# A minibinder against glutathione gamma-glutamylcysteinyltransferase

This site on glutathione gamma-glutamylcysteinyltransferase mixed nonpolar side chains with arginines and an exposed strand edge, so a binder had to cover greasy surface without stranding polar groups. An 81-residue minibinder was varied against it, each candidate being compared with the best so far, the working design. All structures and binding outcomes were computed, and none were measured.

Target sequence: MTADDVKKGGMTLAQLSALLSSHNNVSAQATHASDLPLDAFRKLLRTNVASPSDRLLVNYNRPEVGQQGGGHISPVAAYSQLTDRALVMDVARYRYPASWVAVPDLWRAALAVDSASGLSRGVVVVRAAGGGGVVAQAPVHAVVGRR

Starting design: MTLAEAVRAAAEEALIILRLLDDPLFGHAEVVEVREVEDDGRPVILFGIEYEEDGEPRVGWFTIENADEVREVIAEIARRR

Backbone model:
């Protein structure tokens, strides 16, 4: 078994939340899209992507946003109230560029049932815990950077 | 805040998450450049991510289409402050 074999499997919303919460300085709160009406999803995007201390991840089914493949996880970097679109930063698998996605379409993609769990996909709000946002923002870049 | 600064910040936020997930390619990556270019008369933002694959440094170039919508978001954030 190689490292690549371990990475081929998808990650359920619960697994994503557990992985993030395993970090001492990180608080992760998952919400299944089946529990999150469209208006509440929109409000979550609006409030969390504007916050300097919160990060929002969406777990969604790629076909519902016009992409090939299956389930995926991407950070949401911005919300445009004028157009009701979210900027989905899909840098992890670079098959698709970062793109603006209509919020109802993203929500519908997050409603897709994940066969691995039998539950809908959803969102994870990621916050700094105990140490504040500074650890999540500055020290990681300073330590990890290749120069 | 300039457009390039806003996009760089967004890309860096995404990389923070990937580090937390211990992503095998982008868990140790950096944003190396952000620039606005014109593609067929339309503004597009390019950003470069330097990462390591199989011990080799690589740069992946990513695009954000519709640079005007990013400007609208920046303006909205400025109005909230």
């Amino acid at each position: 078994m190689t490292a690549d074999d371990v990475k081929k499997g998808g990650m359920t919303l619960a697994q994503l939340s557990a992985l993030l919460s395993s970090h001492n300085n990180v608080s992760a709160q998952a919400t299944h899209a089946s529990d999150l009406p469209l208006d509440a999803f929109r409000k979550l995007l609006r409030t969390n992507v504007a916050s300097p201390s919160d990060r929002l991840l969406v777990n969604y089914n790629r076909p519902e946003v016009g992409q090939q493949g299956g389930g995926h996880i991407s950070p949401v970097a911005a919300y445009s109230q004028l157009t009701d679109r979210a900027l989905v930063m899909d840098v992890a698998r670079y098959r698709y560029p970062a793109s603006w996605v209509a919020v109802p379409d993203l929500w519908r993609a997050a409603l897709a049932v994940d066969s691995a769990s039998g539950l809908s996909r959803g969102v994870v709000v990621v916050r700094a815990a105990g140490g504040g946002g500074v650890v999540a923002q500055a020290p990681v870049h300073a330590v990890v950077g290749r120069r | 805040m300039t457009l390039a600064e806003a996009v760089r910040a967004a890309a860096e936020e995404a990389l923070i998450i990937l580090r937390l997930l211990d992503d095998p390619l982008f868990g140790h990556a950096e944003v190396v450049e952000v620039r606005e270019v014109e593609d067929d008369g339309r503004p597009v933002i390019l950003f470069g991510i330097e990462y390591e694959e199989d011990g080799e440094p690589r740069v992946g170039w990513f695009t954000i289409e519709n640079a005007d919508e990013v400007r609208e978001v920046i303006a909205e954030i400025a109005r909230r402050r």

Substitutions and unlabelled residues belong to the binder; target residues are marked as such.

## Helix 1 and the surrounding positions

The first candidate was E12R+L18P+L20K. E12 had no steady contact, L18 rested on target V91, and L20 packed against target L20, H23 and V26, with a backbone hydrogen bond to that histidine. Incorporating these substitutions reduced predicted affinity. No reliable pose emerged; proline may have disrupted the helix, or lysine suited the nonpolar patch poorly.

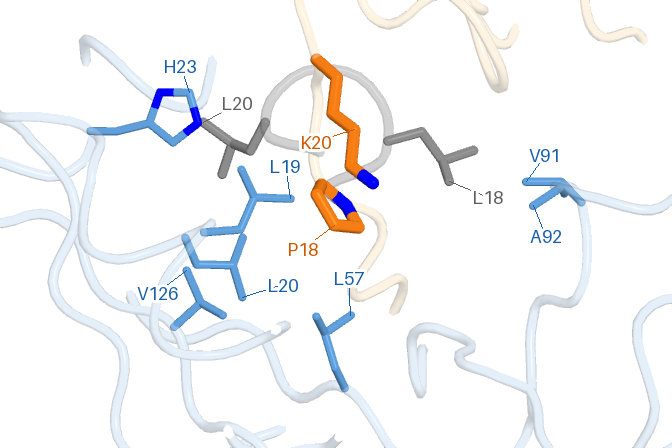
L20K and L18P overlaid on the earlier pose near target L20, H23 and V91, with old side chains gray, new ones orange and target residues blue. The close-ups each come from a single predicted structure, whose polar contacts are dashed; the text counts only contacts that most of the models share.

R19M+L20I+E30N changed that same leucine and two residues without steady contacts. Predicted binding dropped. The binder could not be placed confidently, perhaps because isoleucine, branching near the backbone, packs differently.

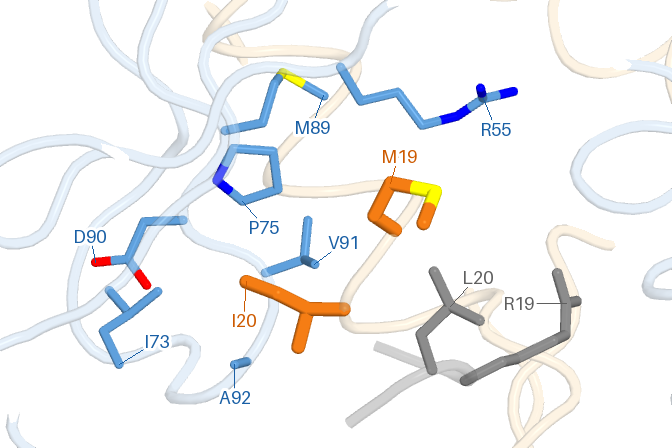
L20I and R19M overlaid on the earlier pose, with target R55, P75 and V91.

L20I+E30R again replaced the leucine beside target H23, along with the noncontacting E30. The computed binding call was a loss. The pose was again uncertain, casting suspicion on the shared L20I without isolating it.

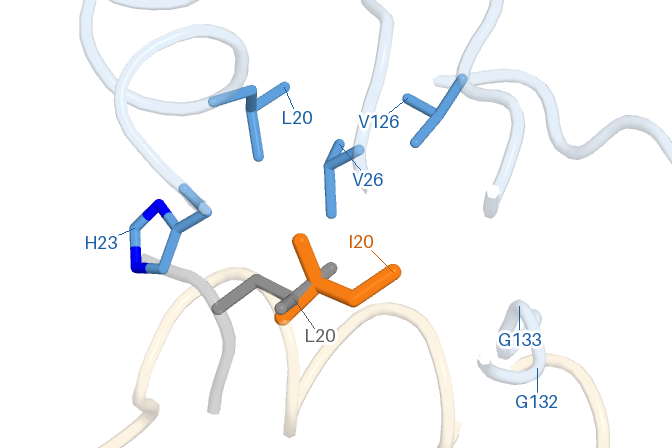
L20I with target L20, H23 and V26.

In R19E+F26W+E76K, R19 had lacked a partner, F26 had lain on target V91 and A92, and E76 had grazed target Y79 and Q81. Predicted affinity decreased relative to the working design. Without a dependable pose, the larger ring and the charge reversals all remained possible causes.

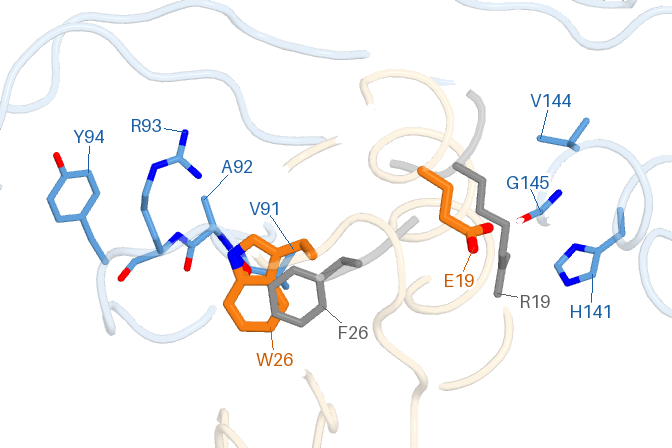
F26W and R19E with target V91, A92 and R93.

L15E+V73I replaced a leucine with no steady contact and a helix 2 valine touching target S80 and W100. Incorporating the pair lowered modelled affinity. No confident arrangement was found, so contacts could not explain why.

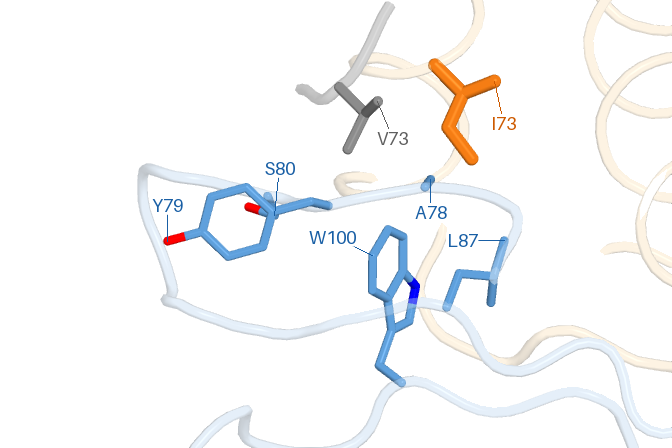
V73I overlaid on the earlier pose near target S80 and W100.

A14M+L20F+L21I altered the binding face of helix 1, where A14 met target P75 and V91, L20 sat by target H23, and L21 touched target L16, L19 and L20. Expected binding fell. The placement was unreliable; methionine and phenylalanine may have crowded the face.

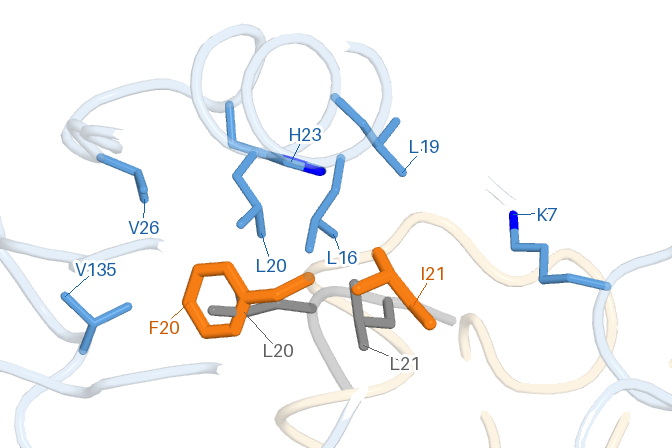
L20F and L21I with target L16, L19, L20 and H23.

L21W+R58D changed the leucine on that target leucine cluster and an arginine without a steady partner. The predicted call was a loss. No trustworthy pose resulted, and tryptophan may have been too bulky.

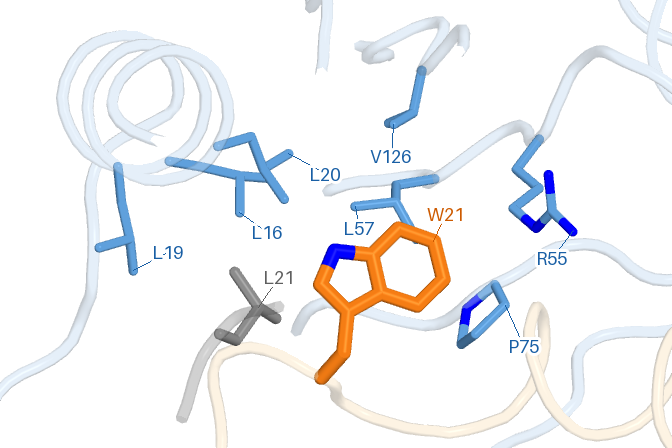
L21W overlaid on the earlier pose near target L16, L19 and L20.

L15G+R19A+L21P removed the same cluster-facing leucine and two noncontacting side chains. Computed affinity fell below the working design's. The pose was undetermined, plausibly because glycine and proline both destabilize helices.

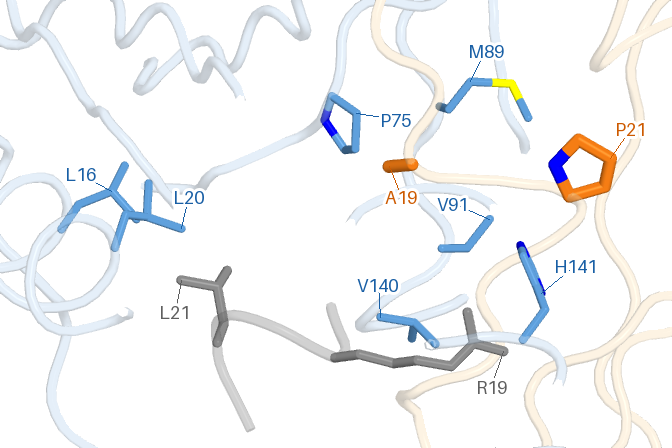
R19A and L21P overlaid on the earlier pose, with target L16, L20 and V91.

L20Q+P57L replaced the leucine against target L20, H23 and V26, plus a proline with no steady contact. Incorporating them reduced predicted affinity. No convincing complex formed in the model. Like the other replacements at position 20, this suggested a preference for leucine, though none was tested alone.

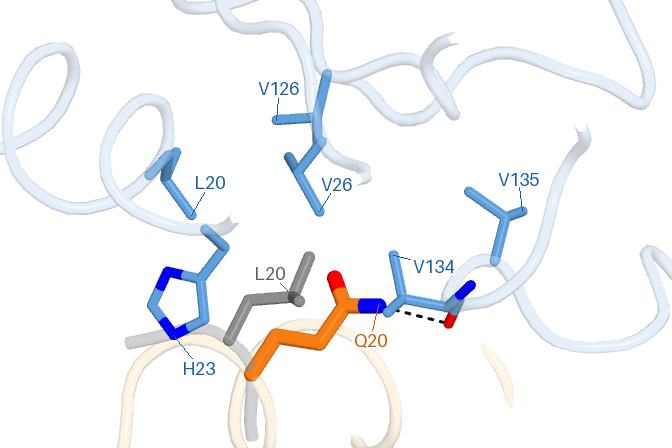
L20Q with target L20, H23 and V26.

## The loops, the sheet and helix 2

D22Q+G27M+E65V changed loop residues: D22 brushed target K7, G27 had no steady contact, and E65 skimmed target A98 and W100. Modelled binding dropped. The pose was unresolved, and such faint original contacts offered little explanation.

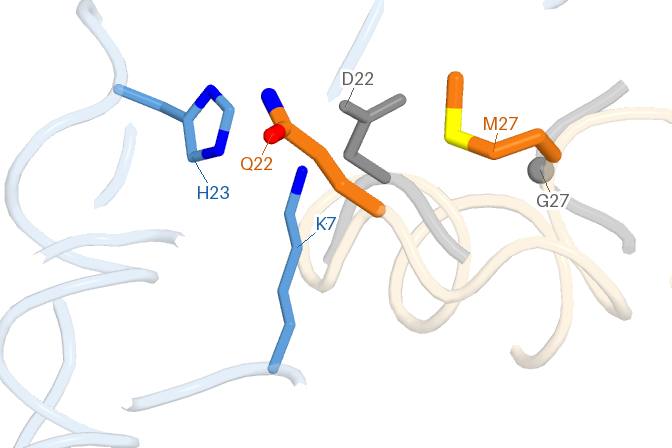
D22Q and G27M with target K7 and H23.

In I16E+G60D+I77Q, only I16 had held a steady contact, with target Q137. The predicted call was a large gain, and this became the working design. In a shifted pose, E16 formed a salt bridge with target R55 and touched target V135, D60 paired with target R93, and Q77 packed on target V49. Y51 also hydrogen-bonded to target R93. Acids facing arginines probably helped, although no single substitution could be credited.

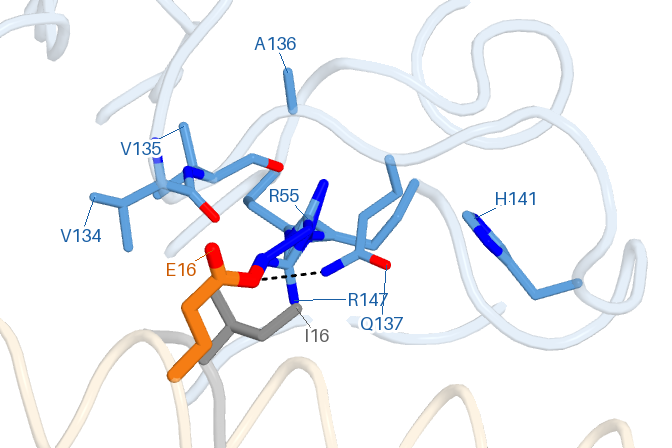
I16E with target R55, V135 and Q137.

W61Y+V70D replaced a noncontacting tryptophan and a valine resting on target W100. Predicted affinity decreased relative to the working design. Y61 made no steady contact, while D70 kept target W100, hydrogen-bonded to target S80 and paired with target R85. The pose moved, and E69 lost target T83 and W100. That loss, or poorer packing within the binder around Y61, may have outweighed the new bonds.

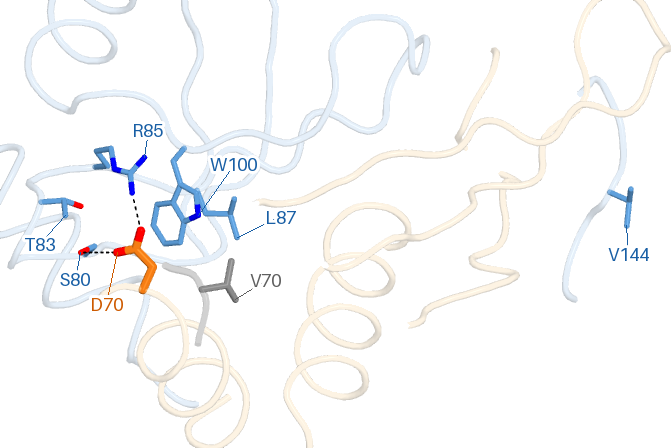
V70D with target S80, R85 and W100.

L25Y+I64V changed a leucine just reaching target R93 and an isoleucine lying on target L87, M89 and A98. Incorporating both raised predicted affinity, and they were carried forward. Y25 packed against target R93 and hydrogen-bonded to it, while V64 retained only target A98. As the pose shifted, A10 gained target M89, F26 and F62 gained target A92, and D60 lost its salt bridge. Tyrosine plausibly suited the arginine by offering both a ring and a hydroxyl.

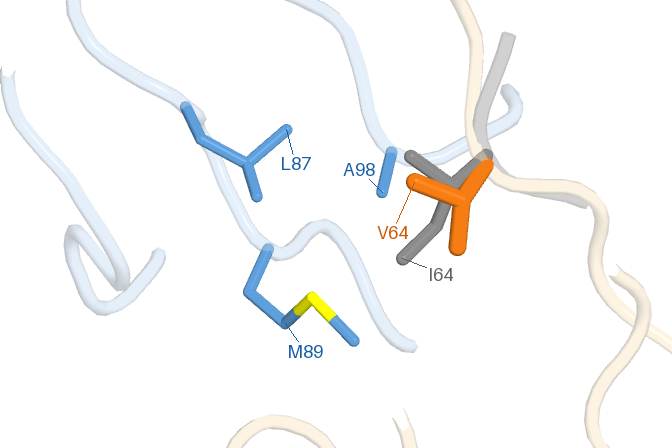
I64V with target L87, M89 and A98.

In P57T+F62Y, the proline had lacked steady contacts and the phenylalanine had covered target V91 and A92. Predicted binding dropped sharply. T57 found no partner; Y62 stayed on target V91 and hydrogen-bonded to its backbone. The binder shifted, however, separating V64 from target A98 and E65 from target P97 and S99. Accommodating the hydroxyl may have pulled the binder off that strand, though P57T could also have contributed.

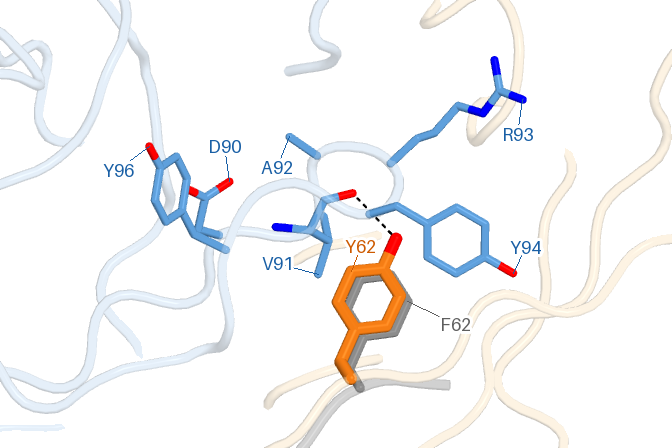
F62Y with target V91, A92 and R93.

F26W+P57A changed the same proline and the ring now spanning target V91, A92 and R93. The computed call was a loss. A57 made no steady contact and W26 reached only target V91, while the shifted pose cost F62 its contact with target A92. Tryptophan apparently fitted this loop less well, consistent with the earlier F26W candidate.

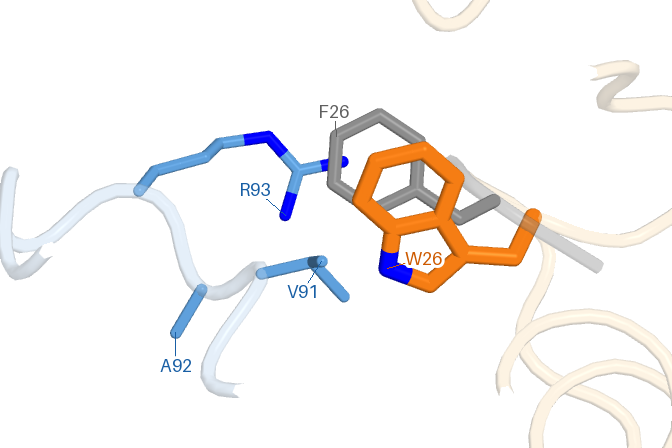
F26W with target V91, A92 and R93.

## Around target V91, W100 and the leucine cluster

L18K+V70D replaced the leucine on target V91 and the valine then touching target L87 and W100. Predicted affinity rose far above the working design's, and the candidate took its place. K18 still packed on target V91 and added a hydrogen bond to its backbone. D70 hydrogen-bonded to target S80 and T83 while staying against target W100. In the new pose, I74 gained target L87 and W100, and E16 lost its salt bridge.

Lysine probably suited this spot because its carbon chain can pack while its amine bonds. V70D had earlier appeared in a losing candidate, so its effect may have depended on context or been outweighed by its partner in either case.

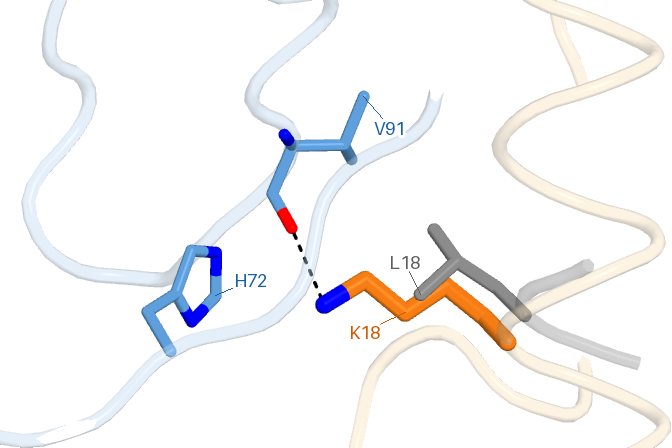
L18K with target H72 and V91.

K18M+L21I changed the lysine bonded to target V91 and the leucine on target L16, L19 and L20. Incorporating them reduced expected affinity. M18 kept the packing but lost the hydrogen bond, and I21 touched target M11 and L19, leaving the other leucines. D60 also lost a salt bridge it had formed with target R95. Either substitution could have been responsible.

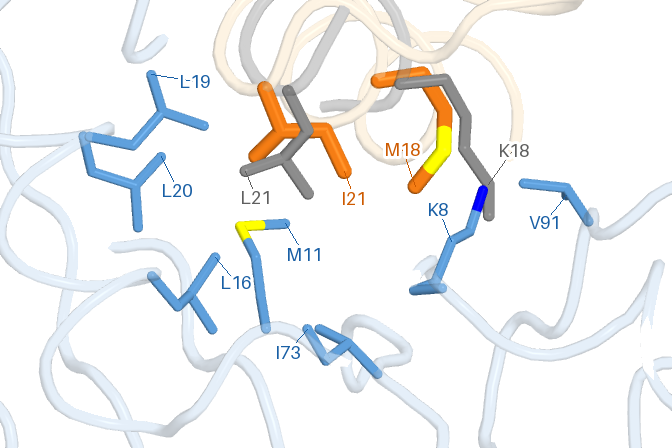
L21I and K18M with target M11, L19 and V91.

L21I+F26L+P57T replaced that leucine again, the ring across target V91, A92 and R93, and the noncontacting proline. Predicted binding fell. I21 again met target M11 and L19, L26 kept only target V91, and T57 had no partner. K18 and Y25 lost their hydrogen bonds, suggesting that the altered packing had disturbed neighboring polar contacts.

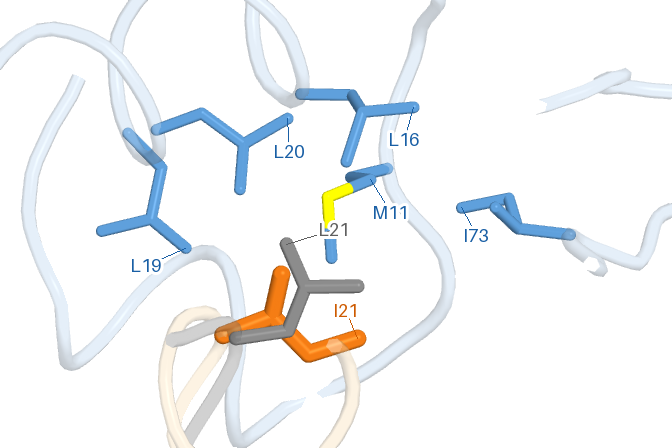
L21I with target M11, L16, L19 and L20.

## The assembled interface

The best design overall carried I16E+L18K+L25Y+G60D+I64V+V70D+I77Q. It was predicted to bind far better than the start, with a confidently modelled interface.

Final sequence: MTLAEAVRAAAEEALEIKRLLDDPYFGHAEVVEVREVEDDGRPVILFGIEYEEDGEPRVDWFTVENADEDREVIAEQARRR

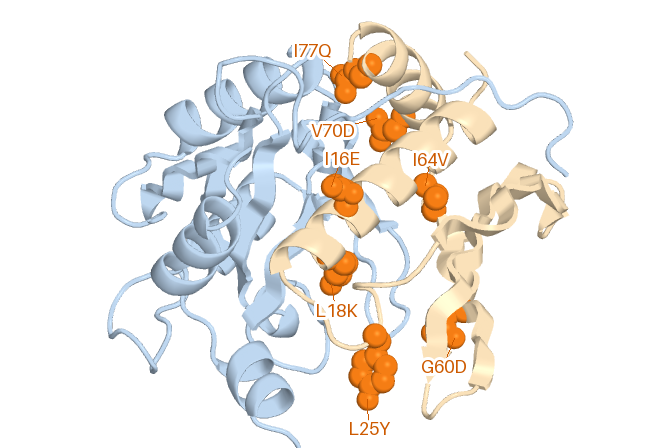
The final complex, with the target pale blue, the binder pale orange and side chains that differ from the start as orange spheres.

The predictions favored a nonpolar center: leucines at 20 and 21 against the target's leucine cluster, and phenylalanines at 26 and 62 on target V91. Small A14 met target P75, I17 met target L57, and I74 covered target L87 and W100. The backbones of T63 and E65 paired with target A98.

Around this center, they favored polar side chains with partners: K18 for the backbone of target V91, Y25 and E53 for target R93, E13 for target R55, D60 for target R95, D70 for target S80 and T83, and Q77 for the backbone of target Y79.

The predictions argued against proline in helix 1, replacing either central leucine or phenylalanine, and adding hydrogen bonds at the cost of existing packing. Because every candidate combined substitutions, these preferences remained inferences about individual positions.